Researcher: The target is thiamine biosynthesis protein ThiS from Chloroflexota.

Target sequence: MISLKVNGKIQEIQEGKTIYELIIGYGLTTKYLAVAHNGEIIDSNQFNTITLSDGDNLEIVQPVGGG

Starting antibody Fv: VH: QVQLVQSGAEVKKPGSSVKVSCKASGGSISDYYISWVRQAPGQGLEWMGWIFSPIALENYAQKFQGRVIITADESSNTAYMELNSLKSEDTAVYYCAKIMEIPPDENSEQYVRVLDIWGQGTMVTVSS VL: DIVLTQTPLSLPVSLGDQASISCRSSQSLVDDDGNTLLHWYLQKPGQSPKLLIYKVSNRFSGVPDRFSGSGSGTDFTLKISRVEAEDLGVYFCSQLGYSGHPTFGAGTKLELK

Structure prediction before any mutation:
């Protein structure tokens, strides 16, 4: 188990999970999400290549504008 | 089945704030987006915002940005909507509602969202 | 924002009548997977809205089969084959997919003549 922040909230997850696997684990899709990992904007095609580490900081938003 | 029960009616003065609660039973608010929708007397429905509480994934309608704060307390299974700087035009019934995600069929990867369970509504009257 | 225009705004009926309510969208409601993201809600007098039909034509659980939805792209219709007293209220069309935020038509009040 590792501990990280998502939008300022502490989350505990299994080691070795990617950003993609975290998002899917909440029952969300990666479509229409914007993610910053430790302050760096992550392209959606990288979500499944970045493994989460203890102490990581994620910002996840879902823009709701005109599409 | 999930049920949403809201706090009672409120009468407020212009410039004040109101905080409406929405308590879930029969399920956990951490499993769903909780949405807030209002209805001014004799008018239609207006979306205000929603929250997915486990990761504080929040969205607000642009009209309410800066005046509305949507929160959730998972330990009490209760969502909240706070509206600040109240004006007379904020007089309305305020509803919380749960998002239901309709799964894709075997040829689709995309969920569709609907508001399947609504609270009973909370009348907020803003008058001097 | 996607604008939904309902007609009529008021629909006087007698019990047993057929009723038809139109909803027109400012843009296509078809998503990339071919789903059409138009839904219908009923708000009975003194009650909160309740989901009636999702994705154009799918009746939600417990909704009688006298309710049917149809349409495509931007033009949608809700029909009630035989209006009953419990069907009176305000009908809203709404759009919502997985992205974006919900918008609603102004409502159609189904009322007795």
């Amino acid at each position: 188990m590792i501990s990280l922040k998502v939008n300022g909230k502490i989350q505990e997850i299994q080691e070795g999970k990617t950003i993609y696997e975290l998002i899917i684990g909440y029952g969300l899709t990666t479509k229409y999400l914007a993610v910053a990992h430790n302050g760096e904007i992550i392209d959606s095609n990288q979500f499944n290549t970045i493994t989460l580490s203890d102490g990581d900081n994620l910002e996840i938003v879902q823009p709701v504008g005109g599409g | 089945q999930v049920q949403l029960v809201q706090s009672g009616a409120e009468v407020k003065k212009p410039g004040s704030s109101v905080k409406v609660s929405c308590k879930a039973s029969g399920g956990s608010i951490s499993d769903y987006y909780i949405s807030w929708v209002r209805q001014a007397p004799g008018q239609g429905l207006e979306w205000m915002g929603w929250i997915f509480s486990p990761i504080a994934l929040e969205n607000y309608a642009q009209k309410f940005q800066g005046r509305v704060i949507i929160t959730a307390d998972e330990s009490s299974n209760t969502a909240y909507m706070e509206l600040n700087s109240l004006k007379s035009e904020d007089t309305a019934v305020y509803y919380c509602a749960k998002i239901m995600e309709i799964p894709p069929d075997e040829n689709s990867e995309q969920y569709v969202r609907v508001l399947d369970i609504w609270g009973q509504g909370t009348m907020v009257t803003v008058s001097s | 924002d996607i604008v939904l225009t309902q007609t009529p705004l008021s629909l006087p009926v007698s019990l047993g009548d057929q009723a038809s309510i139109s909803c027109r969208s400012s843009q296509s409601l078809v998503d990339d997977d071919g789903n059409t993201l138009l839904h219908w809600y009923l708000q009975k007098p003194g009650q909160s809205p309740k989901l009636l039909i999702y994705k154009v034509s799918n009746r939600f659980s417990g909704v009688p089969d006298r309710f049917s939805g149809s349409g495509s792209g931007t033009d949608f219709t809700l029909k009630i084959s035989r209006v009953e007293a419990e069907d009176l209220g305000v009908y809203f069309c709404s759009q919502l997919g997985y992205s974006g935020h919900p918008t609603f038509g102004a409502g159609t009040k189904l009322e007795l003549k």

Modeller: Every structure and binding outcome here is a prediction from a modeled interface, not a measurement.

Researcher: Numbering sequentially along the heavy chain (HC) and light chain (LC), the first step is HC Y33F+E101D. Y33 in CDR-H1 rests on target L28 and hydrogen-bonds to Q62, while E101 in CDR-H3 grazes G27. What happens?

Modeller: Computed binding goes up, and both substitutions carry forward. F33 keeps the L28 contact without the hydrogen bond, and D101 has no steady partner. The ring probably matters more than its hydroxyl, though neither substitution is isolated.

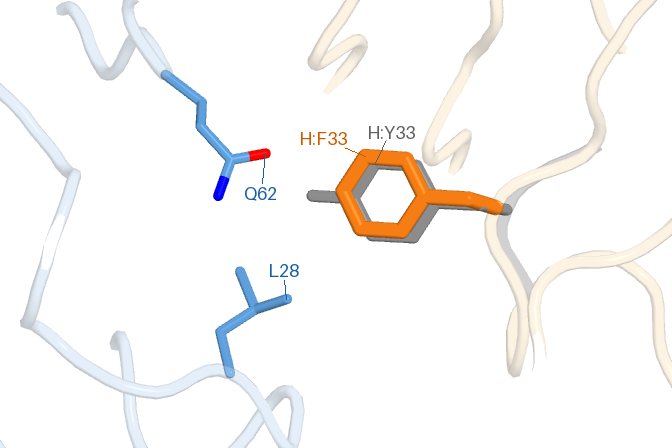
HC Y33F beside target L28 and Q62, with the old side chain gray, the new one orange and target residues blue. Dashes in these pictures mark polar contacts in a single prediction; the text follows the consensus of the predictions, so the two can differ.

Researcher: Next is HC I55H with LC Y98G+S99G+G100M. I55 in CDR-H2 nestles against target V6, Y26 and I60, its backbone bonding to N7. In CDR-L3, Y98 and S99 lean on target Y32, and G100 brushes G67.

Modeller: This is predicted to weaken binding greatly and is dropped. No reliable pose emerges. A polar histidine in a hydrophobic patch and the loss of the side chains facing Y32 are both plausible causes.

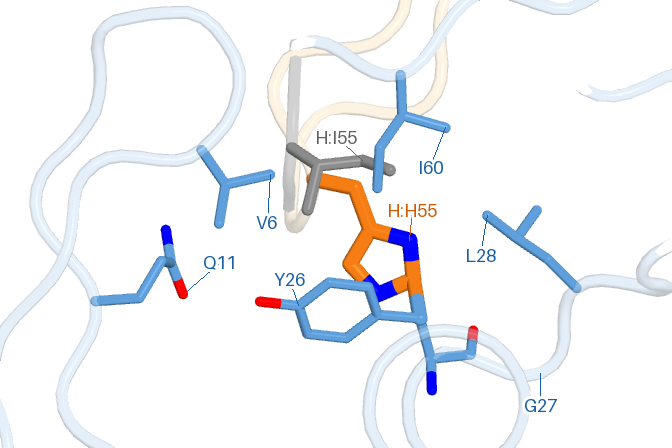
HC I55H among target V6, Y26 and I60.

Researcher: What about HC P54I? This CDR-H2 proline touches target Y26, and its backbone hydrogen-bonds to Q11.

Modeller: The calculation disfavors it, so proline stays. Isoleucine keeps both interactions, but LC D33 loses a hydrogen bond to target Y32. The local contacts don't explain the decline.

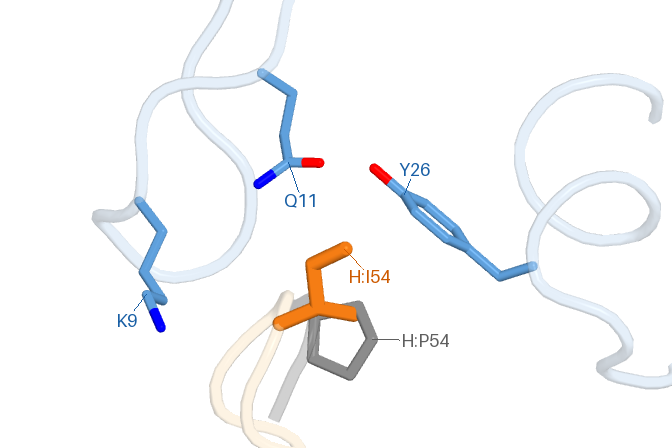
HC P54I near target K9, Q11 and Y26.

Researcher: And HC I55V with LC Y98L+S99L+G100N? The old residues again meet the target's V6, Y26 and I60 patch, Y32 and, faintly, G67.

Modeller: Computed binding falls sharply, and the set is discarded. V55 touches target Q11 but loses I60, and both leucines only skim Y32. N100 adds hydrogen bonds to the backbone of Y32 and P63, which apparently cannot make up for looser packing.

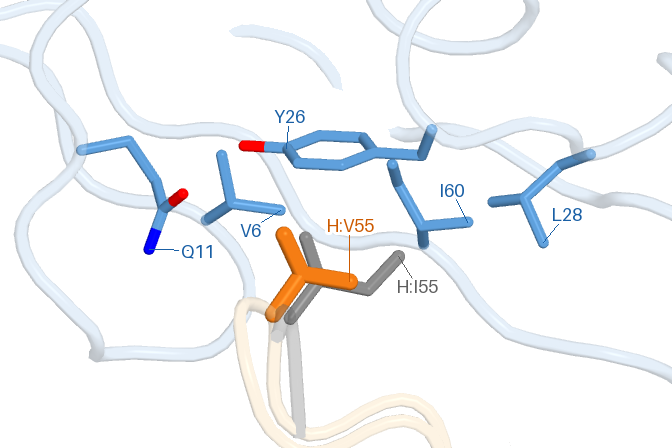
HC I55V among target V6, Q11, Y26 and I60.

Researcher: Now HC P54I+D101K with LC G97V+G100S. P54 contacts target Q11 and Y26, D101 and G97 have no steady partners, and G100 just reaches G67.

Modeller: This is expected to be a stronger binder and becomes the best design so far. The pose shifts. K101 hydrogen-bonds to the backbone of target Y26 and lies against G27, while I54 keeps only its Q11 bond. V97 grazes the target's terminal G67, S100 pairs with it backbone to backbone, and HC W50 gains a bond to the G66 backbone. Since P54I alone is disfavored, the gain probably comes from the other substitutions or their combination.

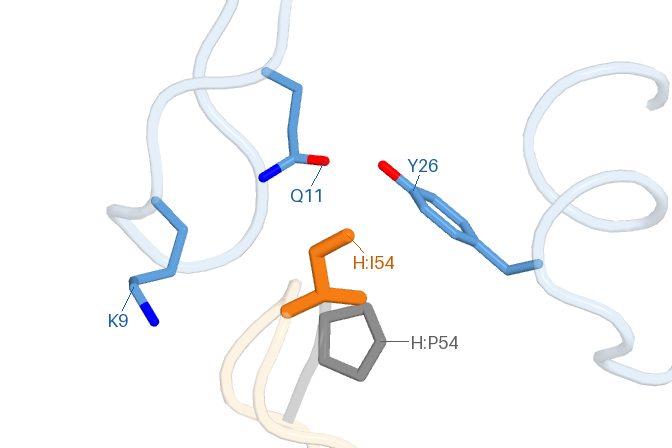
HC P54I with target K9, Q11 and Y26.

Researcher: How does HC K101W fare, replacing the lysine that meets target Y26 and G27?

Modeller: It is strongly disfavored by the calculation, so lysine remains. The complex has no dependable pose. A slender, flexible amine can reach backbone carbonyls at the end of the target helix, where a bulky indole probably fits poorly.

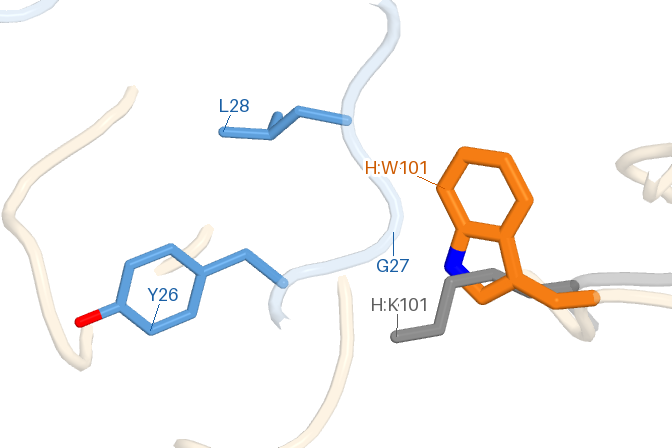
HC K101W laid onto the earlier design's pose, near target Y26, G27 and L28.

Researcher: Take LC D32T+L96D. D32 in CDR-L1 forms a salt bridge with target K31, and L96 in CDR-L3 sits against G67.

Modeller: The pair is predicted to weaken binding and is not kept. T32 offers K31 a neutral hydrogen bond, and D96 loses steady contact. Giving up the charge pair could hurt, as could placing an acid near the target's C-terminus.

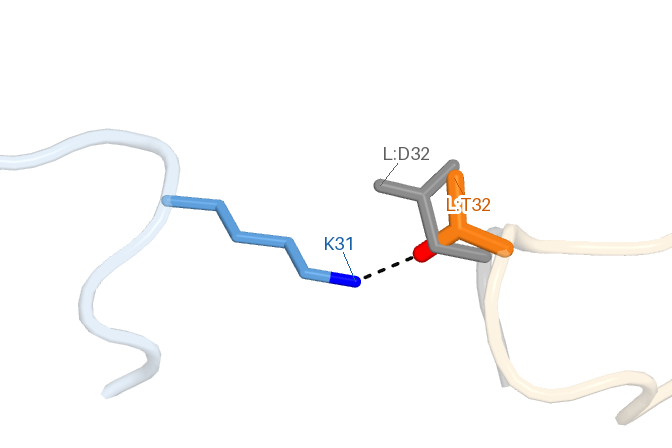
LC D32T beside target K31.

Researcher: What does LC H101P do? That CDR-L3 histidine only brushes target G65 and G66.

Modeller: Computed binding rises, making this the best design so far. Proline merely grazes G65, so contacts offer no explanation. It may stiffen the loop in a shape that suits the target's glycine tail.

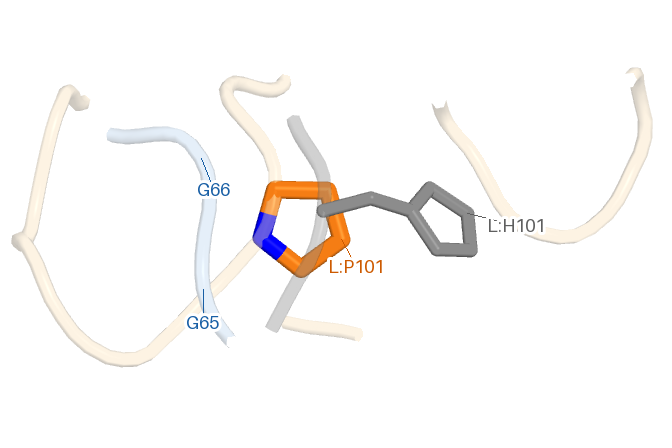
LC H101P near target G65 and G66.

Researcher: Then HC L57V with LC D32S+Y98E+S99Y. L57 in CDR-H2 contacts target L28 and V61, and D32 pairs with K31. Y98 lies on T29 and Y32 and bonds to G66 through the backbone, while S99 touches Y32.

Modeller: A much weaker binder is expected, and none of these is adopted. With no trustworthy pose, the cause is uncertain. The step shortens a hydrophobic side chain, removes a salt-bridging acid and replaces an aromatic ring with a charge all at once.

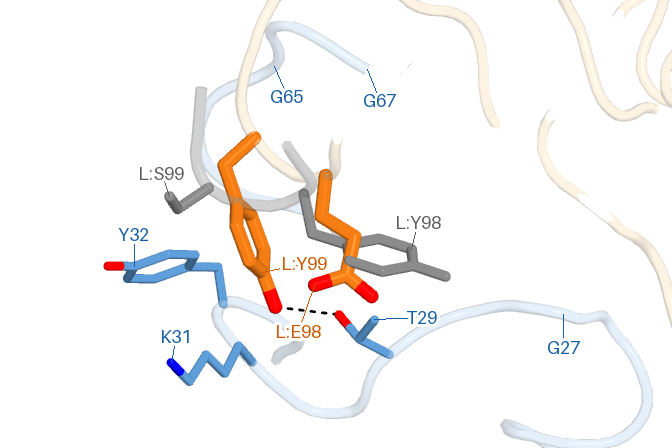
LC Y98E+S99Y near target T29, K31, Y32 and G67.

Researcher: Consider HC D105S with LC Y98Q. D105 in CDR-H3 has no steady target contact, whereas Y98 meets T29, Y32 and G66.

Modeller: Computed binding drops steeply, and both are set aside. S105 also lacks a partner. Q98 still touches T29 and Y32 and adds a hydrogen bond to T29, but its backbone bond moves to G67. HC W47 and W50 lose their hold on G66, suggesting that the tail has slipped.

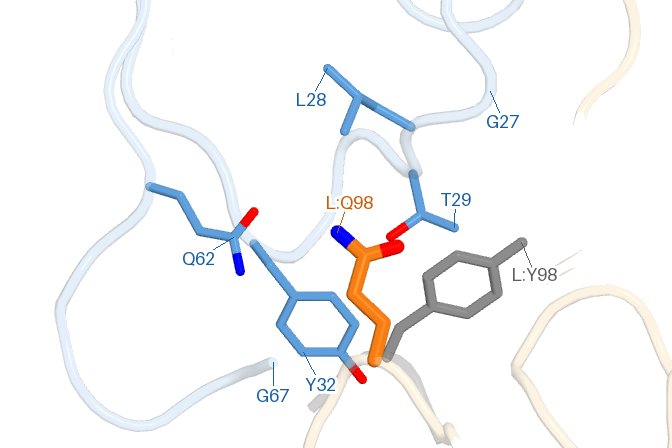
LC Y98Q among target T29, Y32, Q62 and G67.

Researcher: What if LC Y98Q comes with HC Q110E? Q110 in CDR-H3 lies against and hydrogen-bonds to target T29, which Y98 also touches.

Modeller: The calculation heavily disfavors this too, so it is left behind. E110 loses steady contact, perhaps because it cannot donate a hydrogen bond as the amide can. Q98 bonds to T29 and touches L28, but gives up Y32 and G66.

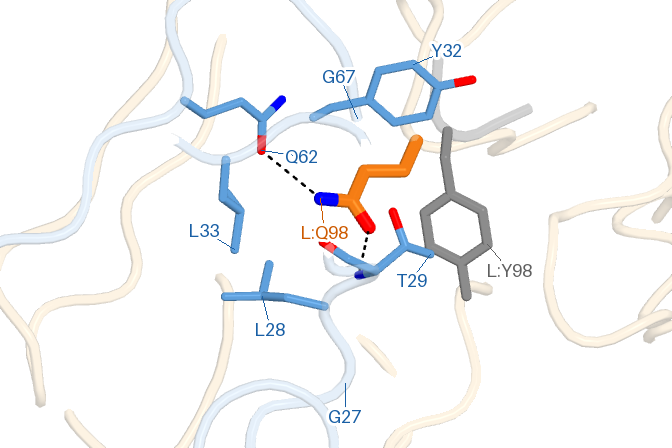
LC Y98Q among target L28, T29, Y32 and G67.

Researcher: And LC Y98Q alone, changing only the residue that spans target T29, Y32 and G66?

Modeller: By itself it is predicted to weaken binding greatly, so tyrosine stays. Glutamine retains only Y32, and HC W47 and W50 lose G66. This substitution could therefore account for both preceding declines. The ring seems to brace the interface in a way a flexible amide cannot.

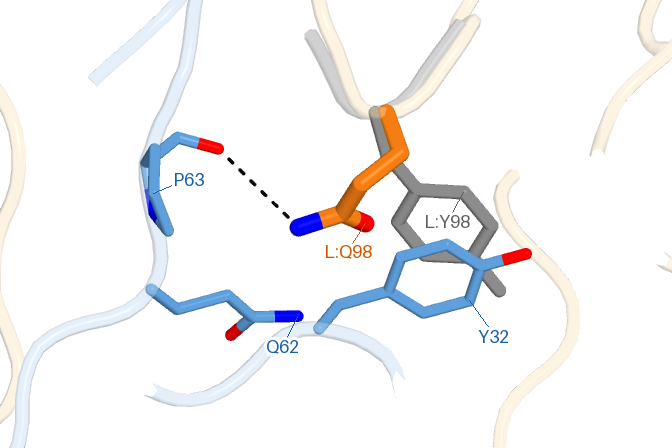
LC Y98Q near target Y32, Q62 and P63, with the old binder laid onto the new pose.

Researcher: Next, HC R113L. This CDR-H3 arginine hydrogen-bonds to the backbone of target G67.

Modeller: Computed binding goes down a long way, and arginine is retained. Leucine only skims G27 and G67, while HC N59 and Q110 lose their bonds to target Q62 and T29. A long, positive hydrogen-bond donor probably anchors the end of the chain, which a hydrocarbon cannot do.

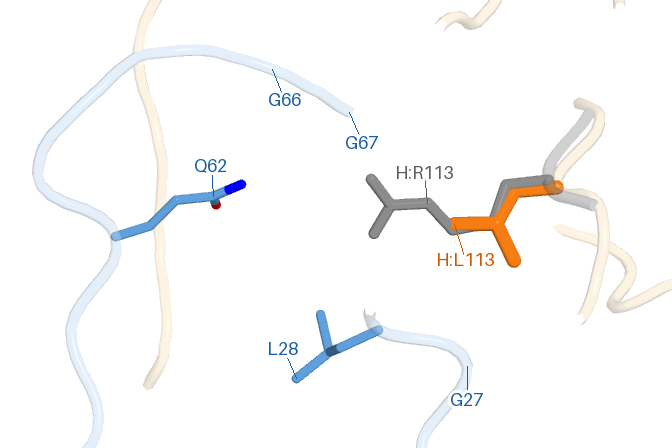
HC R113L near target G27, G66 and G67.

Researcher: What about LC Y98G, removing the side chain that rests on target T29 and Y32?

Modeller: It is expected to be a weaker binder and is not kept, though the decline is smaller than with glutamine. Glycine makes only faint contacts with T29, Q62, G66 and G67. Losing the ring probably costs packing, and an ill-fitting replacement may disturb more than an empty space does.

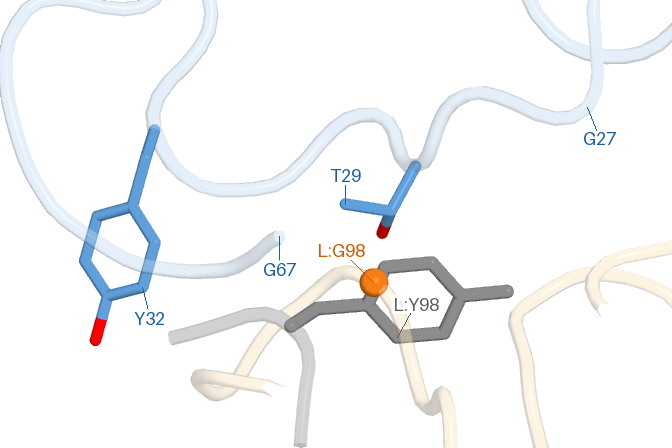
LC Y98G near target T29, Y32 and G67.

Researcher: Now HC I54P+K101M with LC S100G+P101H. I54 bonds to target Q11, K101 to the backbone of G25 and Y26, and S100 to G67, while P101 grazes G65.

Modeller: The set is strongly disfavored by the calculation and is dropped. The pose moves. P54 keeps the Q11 bond and H101 meets V64, but M101 only brushes G27 and G100 loses contact. Methionine is about as long as lysine without the amine, so lost backbone bonds are a likely cause, though not an isolated one.

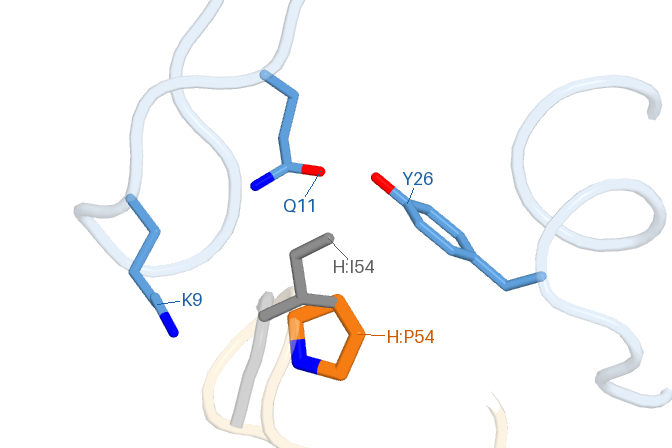
HC I54P near target K9, Q11 and Y26.

Researcher: How about HC F33S, where the phenylalanine presses on target L28?

Modeller: This is predicted to weaken binding substantially, so F33 stays. Serine makes no steady contact, and HC N59 and K101 lose bonds to target Q62 and G25. A small polar side chain probably leaves the hydrophobic L28 uncovered.

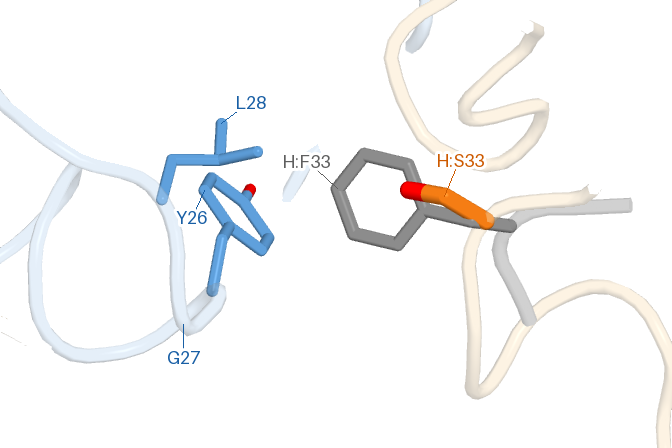
HC F33S near target Y26, G27 and L28.

Researcher: And HC R113E, reversing the charge of the residue bonded to target G67?

Modeller: Computed binding is far lower, and the substitution is rejected. Glutamate finds no steady partner, and the N59 and Q110 bonds vanish as they do with leucine. Repulsion from the terminal carboxylate may contribute, but since neutral leucine also fares badly, losing the positive donor is the simpler explanation.

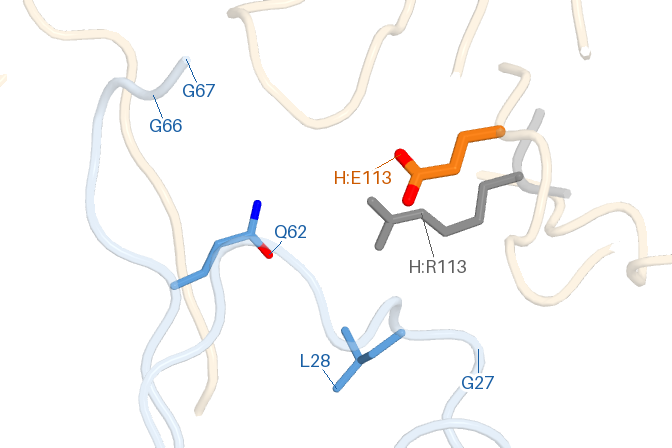
HC R113E near target G27, G66 and G67.

Researcher: Take HC F33I+I54N. F33 covers target L28, and the I54 backbone bonds to Q11.

Modeller: A far weaker binder is expected, so neither carries forward. N54 adds a side-chain hydrogen bond to Q11, but I33 only grazes Y26 and L28, and HC W47 and W50 lose G66. Together with F33S, this suggests that position 33 needs a broad ring, although N54 may share the blame.

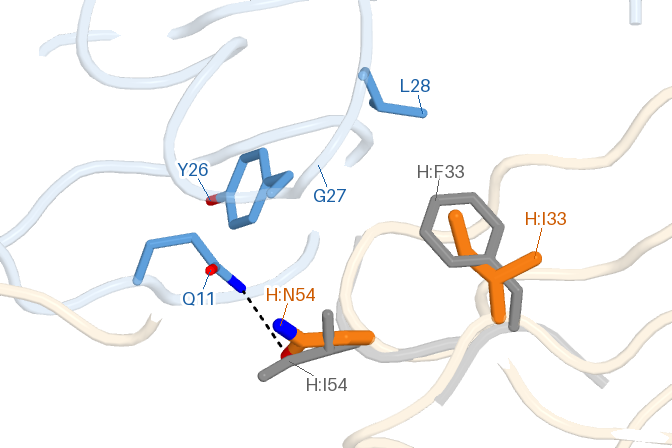
HC F33I+I54N near target Q11, Y26 and L28.

Researcher: Which design comes out best overall?

Modeller: The one with HC Y33F+P54I+E101K and LC G97V+G100S+H101P. It is predicted to bind much more strongly than the start, with a confidently modeled interface.

Final sequence: VH: QVQLVQSGAEVKKPGSSVKVSCKASGGSISDYFISWVRQAPGQGLEWMGWIFSIIALENYAQKFQGRVIITADESSNTAYMELNSLKSEDTAVYYCAKIMKIPPDENSEQYVRVLDIWGQGTMVTVSS VL: DIVLTQTPLSLPVSLGDQASISCRSSQSLVDDDGNTLLHWYLQKPGQSPKLLIYKVSNRFSGVPDRFSGSGSGTDFTLKISRVEAEDLGVYFCSQLVYSSPPTFGAGTKLELK

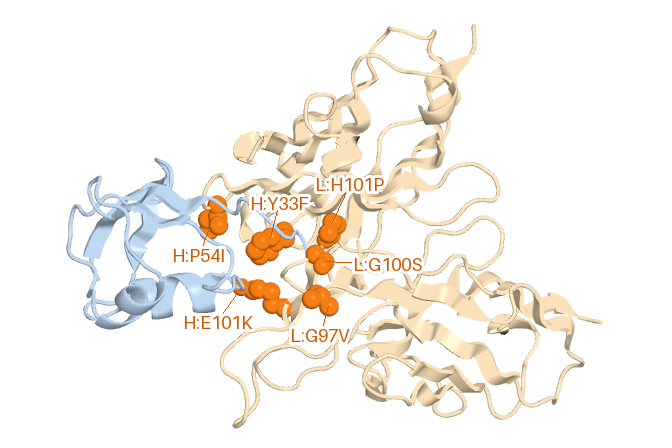
The whole final complex, with the target pale blue, the binder pale orange and side chains that differ from the start as orange spheres.

Researcher: What does this target want from a binder?

Modeller: The predictions favor aromatic rings at HC 33, over target L28, and at LC 98, across T29 and Y32. They also favor long, positive donors for the target's backbone, with HC K101 at G25 and Y26 and HC R113 at G67.

The favored model cradles the glycine tail with HC W47 and W50 and CDR-L3, where proline at LC 101 helps. It also keeps hydrophobic HC I55 and L57 against the target's V6, Y26, L28 and V61, and acidic LC D32 opposite K31, although those positions change only in combinations.

The calculations argue against removing either ring, putting a bulky indole at HC 101, or making HC 113 hydrophobic or acidic. An extra hydrogen bond does not appear to compensate when packing loosens or the tail slips.